Engineer: The target is a two-component hybrid sensor and regulator from Oceanicaulis.

Target sequence: MTSLIIEDSLIDASLITSALEARGYGDLKVFERAEDALDYIRSDAAKPDFCLVDSRLPGMSGSDFIKLVKKCGKMDGVPCISLSTSNLKDEIRIALEAGADGYFVKPSDLEEYERVIARIIEAHLSA

Starting minibinder sequence: PSKEELQEGIQALKDILSPLFKRYKEIQKEGPGPENDRERGIVTIIMVTLVAMINYLARRKKAQ

Here is the predicted structure of the unmutated complex.
């Protein structure tokens, strides 16, 4: 039961993994680059339960990653959620058109950040 | 320590972490620069350490 986290910020990755572990999601794979996450998905590794993807990454963008993942049959039914610093309507639209199952904005307050992660889990993981 | 003492420790660490997180976000808005890059590095190390300590205490609390 593996969750994938694609995030290039050490602090954001630490906060995300901390919140997931606190809620029982301890089998986590963190990637700084979307290309590496794709290599993992295309390997013999087990199907993940969930992907949390930053929209803004070095190299391949989060939206391009989601687009490719949605063409991968192994990933059928796996929620792919964007978590981004941007609330610009064009960036939200691009992510959703790429196939994102949800889009959430990173807040600048720590307690709000923890609440956003909780909302993502409640909406997409607790079924 | 009791679950209540562990939770108090967790909250105390979060109270320290919260203003550092706000400062980190302010540094990011100011952009790159030698003083900003140095401060960003220091704040990052402190924040990662605090998150690790919070995770440790949370695991101990859960084990009780």
């Amino acid at each position: 039961m593996t969750s994938l986290i694609i995030e290039d910020s050490l602090i954001d990755a630490s906060l995300i993994t901390s919140a997931l572990e606190a809620r029982g999601y301890g089998d986590l794979k963190v990637f700084e680059r979307a290309e590496d996450a794709l290599d993992y998905i295309r390997s013999d590794a087990a199907k993940p339960d969930f992907c949390l993807v930053d929209s803004r990454l070095p190299g391949m963008s989060g939206s391009d990653f989601i687009k490719l993942v949605k063409k991968c049959g192994k990933m059928d039914g796996v929620p792919c959620i964007s978590l981004s610093t941007s609330n610009l309507k064009d960036e939200i639209r691009i992510a959703l058109e790429a196939g994102a199952d949800g889009y959430f904005v990173k807040p600048s307050d720590l307690e709000e950040y923890e609440r956003v992660i909780a909302r993502i889990i409640e909406a997409h993981l607790s079924a | 320590p009791s679950k209540e003492e562990l939770q108090e420790g967790i909250q105390a660490l979060k109270d320290i972490l919260s203003p550092l997180f706000k400062r980190y976000k302010e540094i990011q808005k100011e952009g790159p620069g030698p003083e900003n890059d140095r401060e960003r590095g220091i704040v990052t190390i402190i924040m990662v350490t605090l998150v690790a300590m919070i995770n440790y205490l949370a695991r101990r609390k859960k084990a009780q």

Analyst: Every structure and binding outcome here is a computer prediction, not a measurement.

Engineer: What does p.Lys25Ile do? This lysine, on the binder's first helix, rests against target Ser108.

Analyst: The variant ranks about level with the start, which remains the working design. Isoleucine also meets Ser108, so that contact apparently needs no charge. Binder Thr44 loses touch with target Ile11.

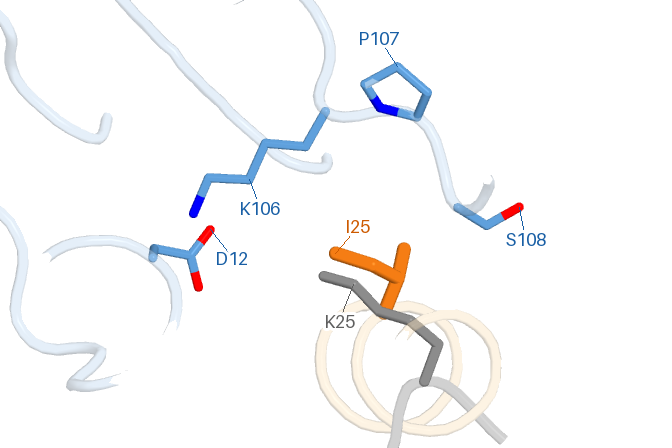
The p.Lys25Ile change, with the old side chain gray, the new one orange, and target Asp12, Lys106, Pro107 and Ser108 blue. The close-ups each come from a single predicted structure, whose polar contacts are dashed; the description keeps to bonds found in a majority of the models.

Engineer: On the same helix, Lys14 forms a salt bridge with target Glu114. How does p.Lys14Arg fare?

Analyst: It is predicted to stabilize the complex greatly and becomes the working design. Arginine pairs with both Glu111 and Glu114 of the target, and binder Val48 gains contact with target Ile11. Its broad, positively charged tip probably suits these neighboring acids.

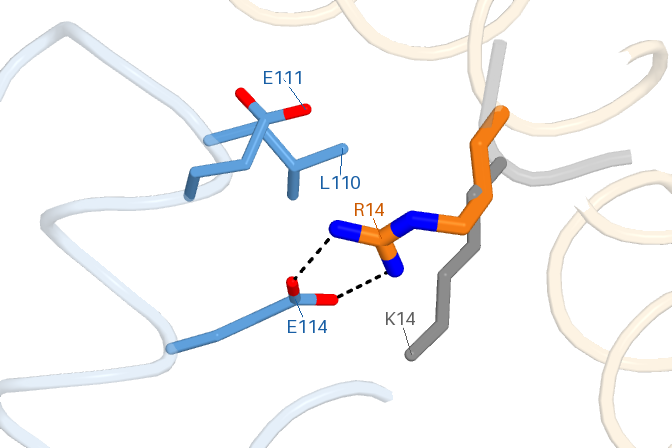
The p.Lys14Arg change beside target Leu110, Glu111 and Glu114.

Engineer: And p.Ser18Ala, where the binder's first helix just grazes target Leu110?

Analyst: The prediction hardly moves, so serine stays. Alanine makes the same faint contact, suggesting the hydroxyl adds little.

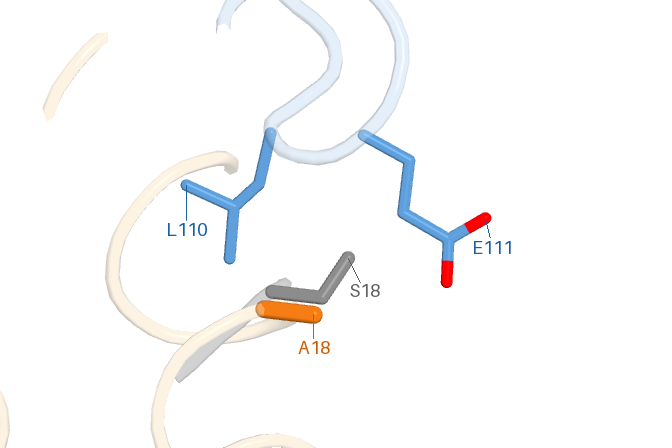
The p.Ser18Ala change with target Leu110 and Glu111.

Engineer: Further along that helix, Phe21 nestles against target Leu15, Ser108, Asp109, Leu110 and Tyr113. What about p.Phe21Asn?

Analyst: It ranks far worse and is dropped. The binder cannot be placed reliably, so its new contacts are unknown. A small polar amide likely cannot replace a ring among those leucines and the tyrosine.

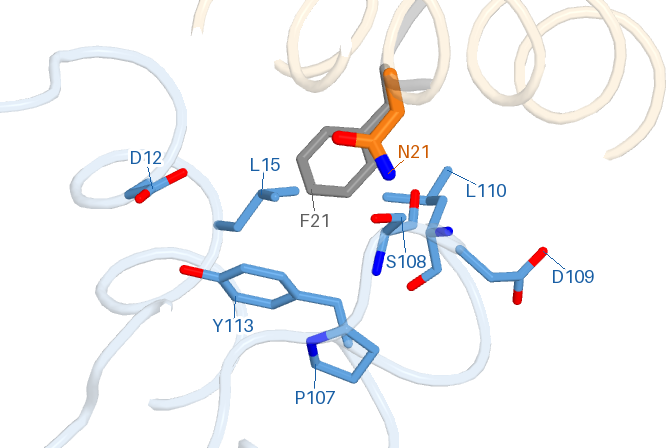
The p.Phe21Asn variant laid onto the earlier design's pose, with target residues including Leu15, Leu110 and Tyr113.

Engineer: Val43, on the binder's second helix, has no consistent target partner. What happens with p.Val43Leu?

Analyst: That comes out ahead in the prediction and joins Arg14 in the working design. Leucine finds no regular partner either, and binder Arg59 loses its salt bridge to target Glu21, so the contacts don't explain the gain. Leucine's greater tendency to form helices may help.

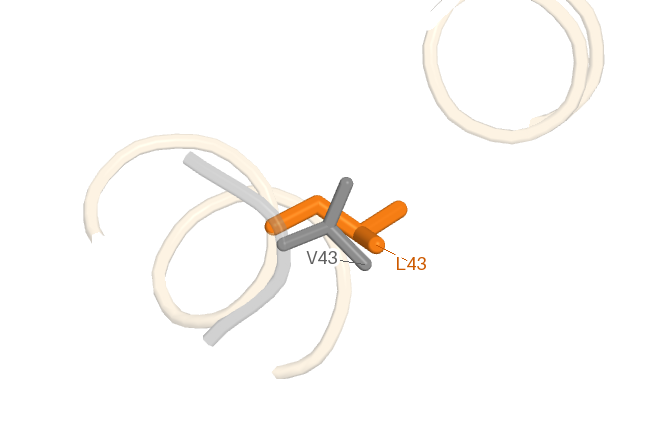
The p.Val43Leu change, with no target residue near enough to draw.

Engineer: Binder Phe21 now touches target Ile11 as well as its other partners. How does p.Phe21Gly compare?

Analyst: It is computed to be strongly unfavorable, and phenylalanine is retained. No dependable binding arrangement emerges. As with asparagine, losing the large nonpolar surface is the likely cause, and glycine may also loosen the helix.

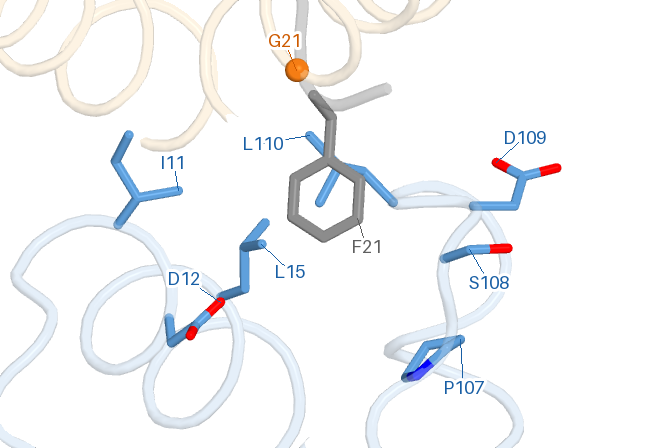
The p.Phe21Gly change amid target residues including Ile11, Leu15 and Leu110.

Engineer: One helical turn away, binder Leu17 leans on target Leu110. What does p.Leu17Asp give?

Analyst: It is predicted to destabilize the complex severely, so leucine stays. The binder's placement becomes uncertain. Pressing a charged carboxylate against a leucine is probably costly, and target Glu111 and Glu114 could repel it.

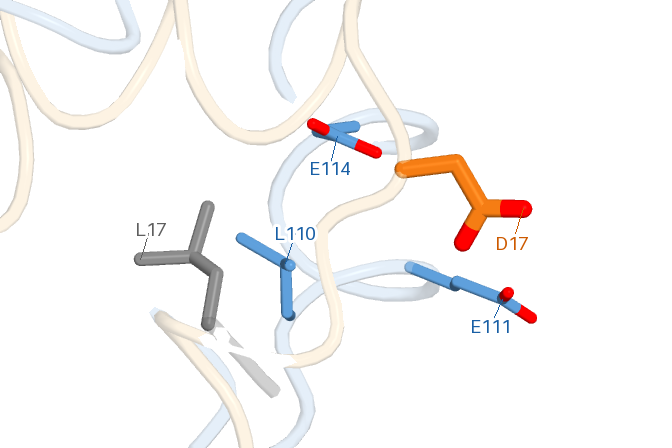
The p.Leu17Asp variant overlaid on the earlier design's pose, with target Leu110, Glu111 and Glu114.

Engineer: What about p.Lys62Ala, near the end of the binder's second helix, where lysine makes no lasting target contact?

Analyst: It is computed to be neutral and is not adopted. Alanine is likewise unengaged, as expected for a site outside the interface.

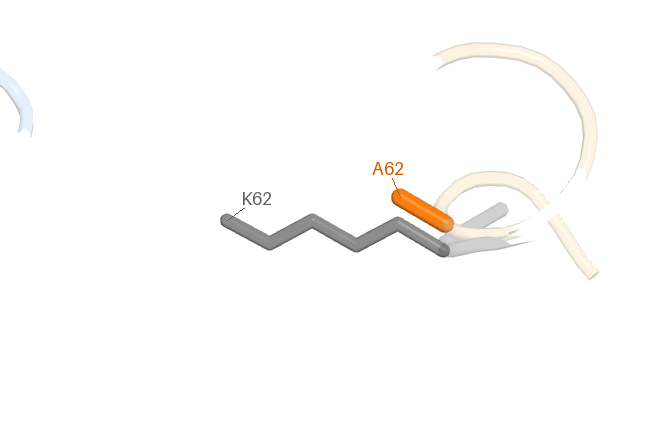
The p.Lys62Ala change, with no target residue in drawing range.

Engineer: Gln28, on the binder's first helix, brushes target Thr85. How does p.Gln28Glu rank?

Analyst: About the same, leaving the working design as it is. The glutamate lies near the similarly charged target Asp12, but any repulsion seems too weak to matter.

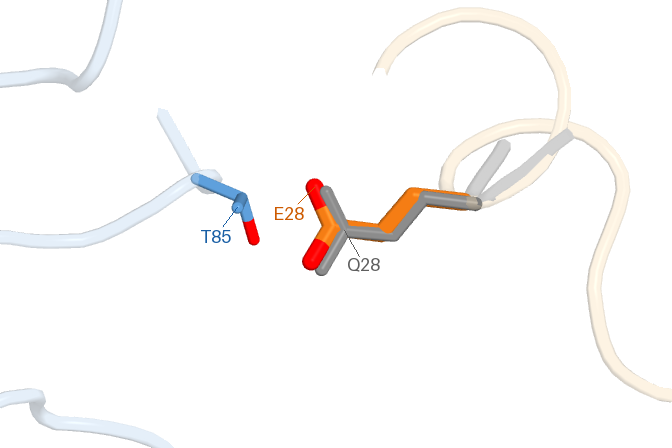
The p.Gln28Glu change beside target Thr85.

Engineer: And p.Pro34Glu? That proline, on the binder's second helix, has no stable contact with the target.

Analyst: The prediction is essentially unchanged, so proline remains. Glutamate picks up no partner, which may be why.

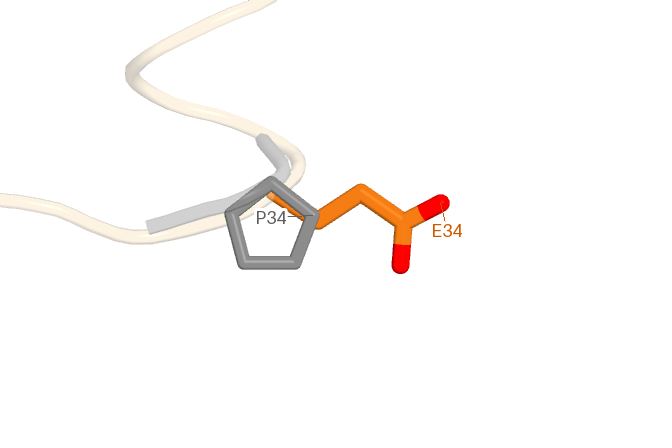
The p.Pro34Glu change, with no target residue close enough to show.

Engineer: Arg40, on the same helix, also lacks a regular target partner. What comes of p.Arg40Met?

Analyst: It ranks better and is carried forward with Arg14 and Leu43. Methionine only skims target Ile11, but binder Tyr24 now lies against target Asp12 and hydrogen-bonds to it, while binder Thr44 regains Ile11. Binder Phe21 loses Ile11, and binder Lys25 loses a salt bridge to Asp12. The benefit may come indirectly, from this resettling of the interface.

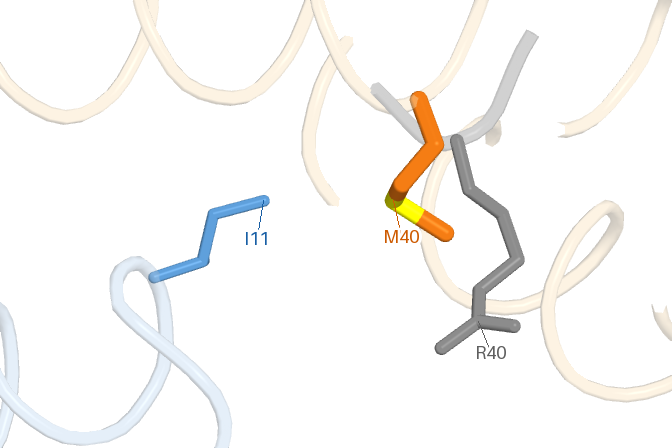
The p.Arg40Met change near target Ile11.

Engineer: What of p.Ala12Thr, at a position on the binder's first helix that doesn't engage the target?

Analyst: It comes out even in the prediction, and alanine is kept. Threonine forms no lasting contact either, so its extra bulk seems harmless.

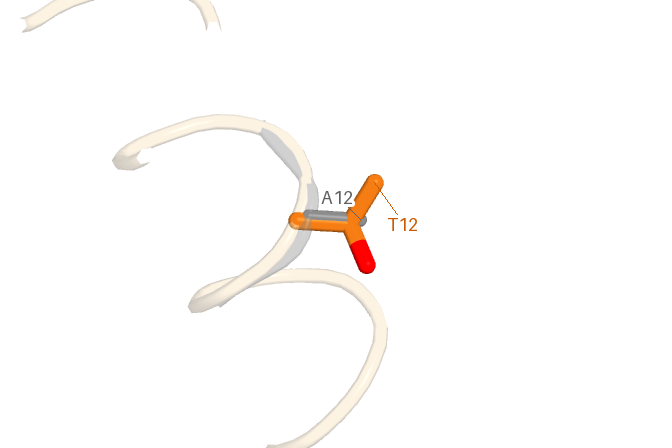
The p.Ala12Thr change, with no target residue near enough to include.

Engineer: Val51, on the binder's second helix, sits against target Ser14. How about p.Val51Asn?

Analyst: That comes out behind in the prediction and is set aside. Asparagine hydrogen-bonds to target Ser14, including its backbone, and to target Ser18, while binder Val48 gains target Ile11. However, binder Tyr24 and Asn55 lose their packing against target Asp12 and Ser18 respectively, and binder Arg59 loses its bridge to target Glu21, which had re-formed in the working design. The new bonds may not repay those losses and the cost of stripping water from an amide.

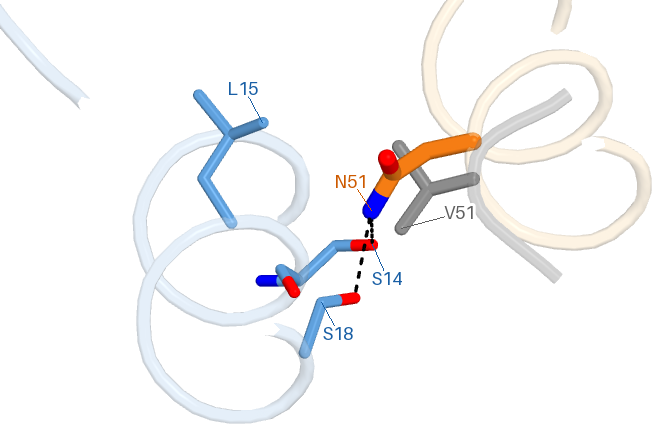
The p.Val51Asn change with target Ser14, Leu15 and Ser18.

Engineer: Lys29, on the binder's first helix, has no persistent target contact. What does p.Lys29Thr do?

Analyst: It ranks alongside the working design, which stands. Threonine gains no partner, so the interface probably depends little on this site.

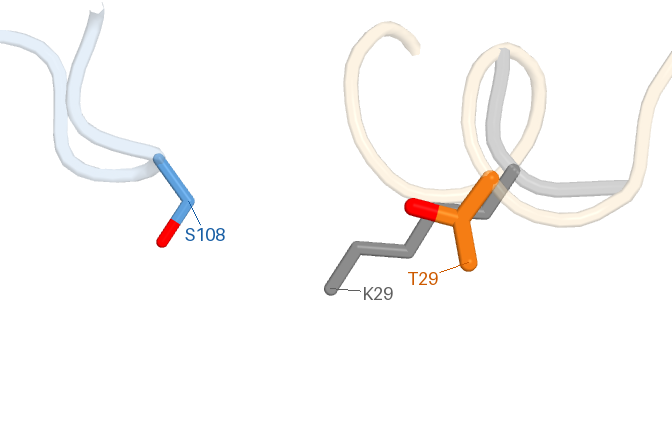
The p.Lys29Thr change with target Ser108.

Engineer: On that helix, Tyr24 hydrogen-bonds to target Ser9 and Asp12 and presses against Ile11 and Asp12. And with p.Tyr24Leu?

Analyst: The change is computed to be highly unfavorable, so tyrosine stays. Leucine makes neither hydrogen bond and scarcely reaches Ile11. Binder Lys25 recovers its bridge to Asp12, but binder Asn55 no longer nestles against target Ser18, and binder Arg59 parts from target Glu21. Both the ring's reach and its hydroxyl may matter, though this variant cannot separate them.

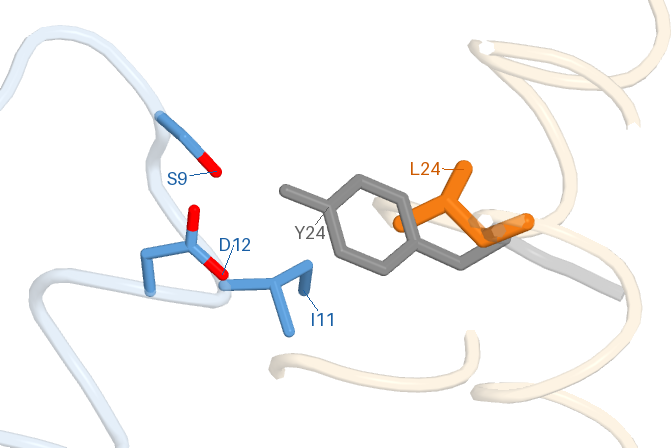
The p.Tyr24Leu change beside target Ser9, Ile11 and Asp12.

Engineer: How does p.Arg59Lys fare, where the binder's second helix forms the salt bridge to target Glu21?

Analyst: No appreciable difference is predicted, and arginine is retained. Lysine doesn't maintain the bridge, which suggests that this pairing contributes little.

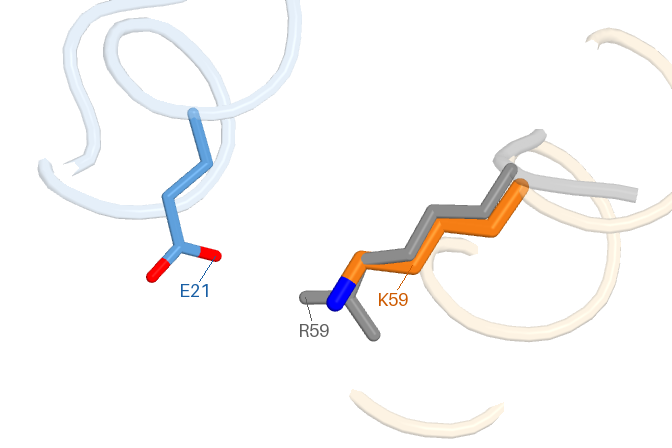
The p.Arg59Lys change beside target Glu21.

Engineer: In the working design, binder Leu43 lightly touches target Ile11. What about p.Leu43Gln?

Analyst: It ranks far worse and is not kept. Glutamine has no consistent target contact. Binder Tyr24 loses its hold on target Asp12, and binder Asn55 its packing against target Ser18, although binder Phe21 regains Ile11 and binder Lys25 bridges to Asp12. Since leucine outranks both valine and glutamine, a longer nonpolar side chain may help position the helices.

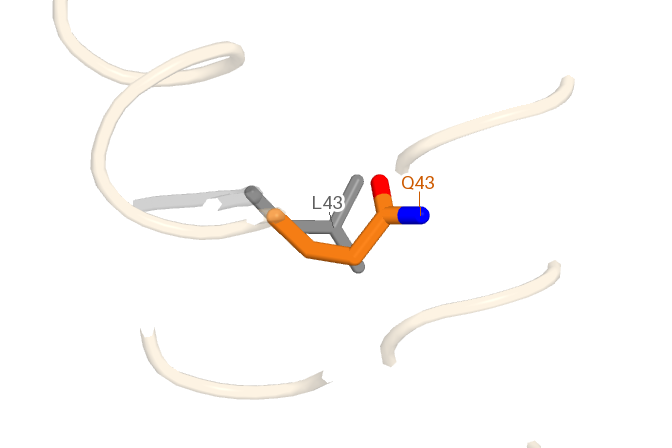
The p.Leu43Gln change, with no target residue close enough to appear.

Engineer: Which design is best overall?

Analyst: The one carrying p.Lys14Arg+p.Arg40Met+p.Val43Leu. It ranks far better than the start, and its interface is predicted with confidence.

Its sequence: PSKEELQEGIQALRDILSPLFKRYKEIQKEGPGPENDREMGILTIIMVTLVAMINYLARRKKAQ

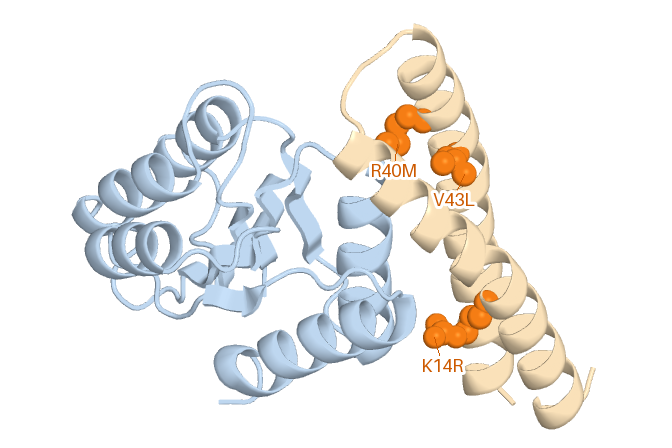
The whole final complex, with the target pale blue, the binder pale orange, and side chains that differ from the start as orange spheres.

Engineer: What does this target want from a binder?

Analyst: On the binder's first helix, the predictions favor a nonpolar Leu17 against target Leu110, an aromatic Phe21 among target Leu15, Leu110 and Tyr113, and Tyr24 covering target Ile11 while hydrogen-bonding to Ser9 and Asp12. At binder position 14, they prefer arginine to lysine, facing target Glu114.

On the second helix, they favor leucine at 43 and methionine at 40, despite little direct contact, and valine over asparagine at 51. Binder Thr44, Met47 and Val48 cover the target's Leu10 and Ile11 patch, and binder Asn55 hydrogen-bonds to target Ser18, though no variant tests those positions. Binder positions 12, 18, 25, 28, 29, 34, 59 and 62 each tolerate the one change tried.

The predictions argue against removing the rings at binder positions 21 and 24, and against polar or charged replacements at 17, 21, 43 and 51, even when they offer new hydrogen bonds.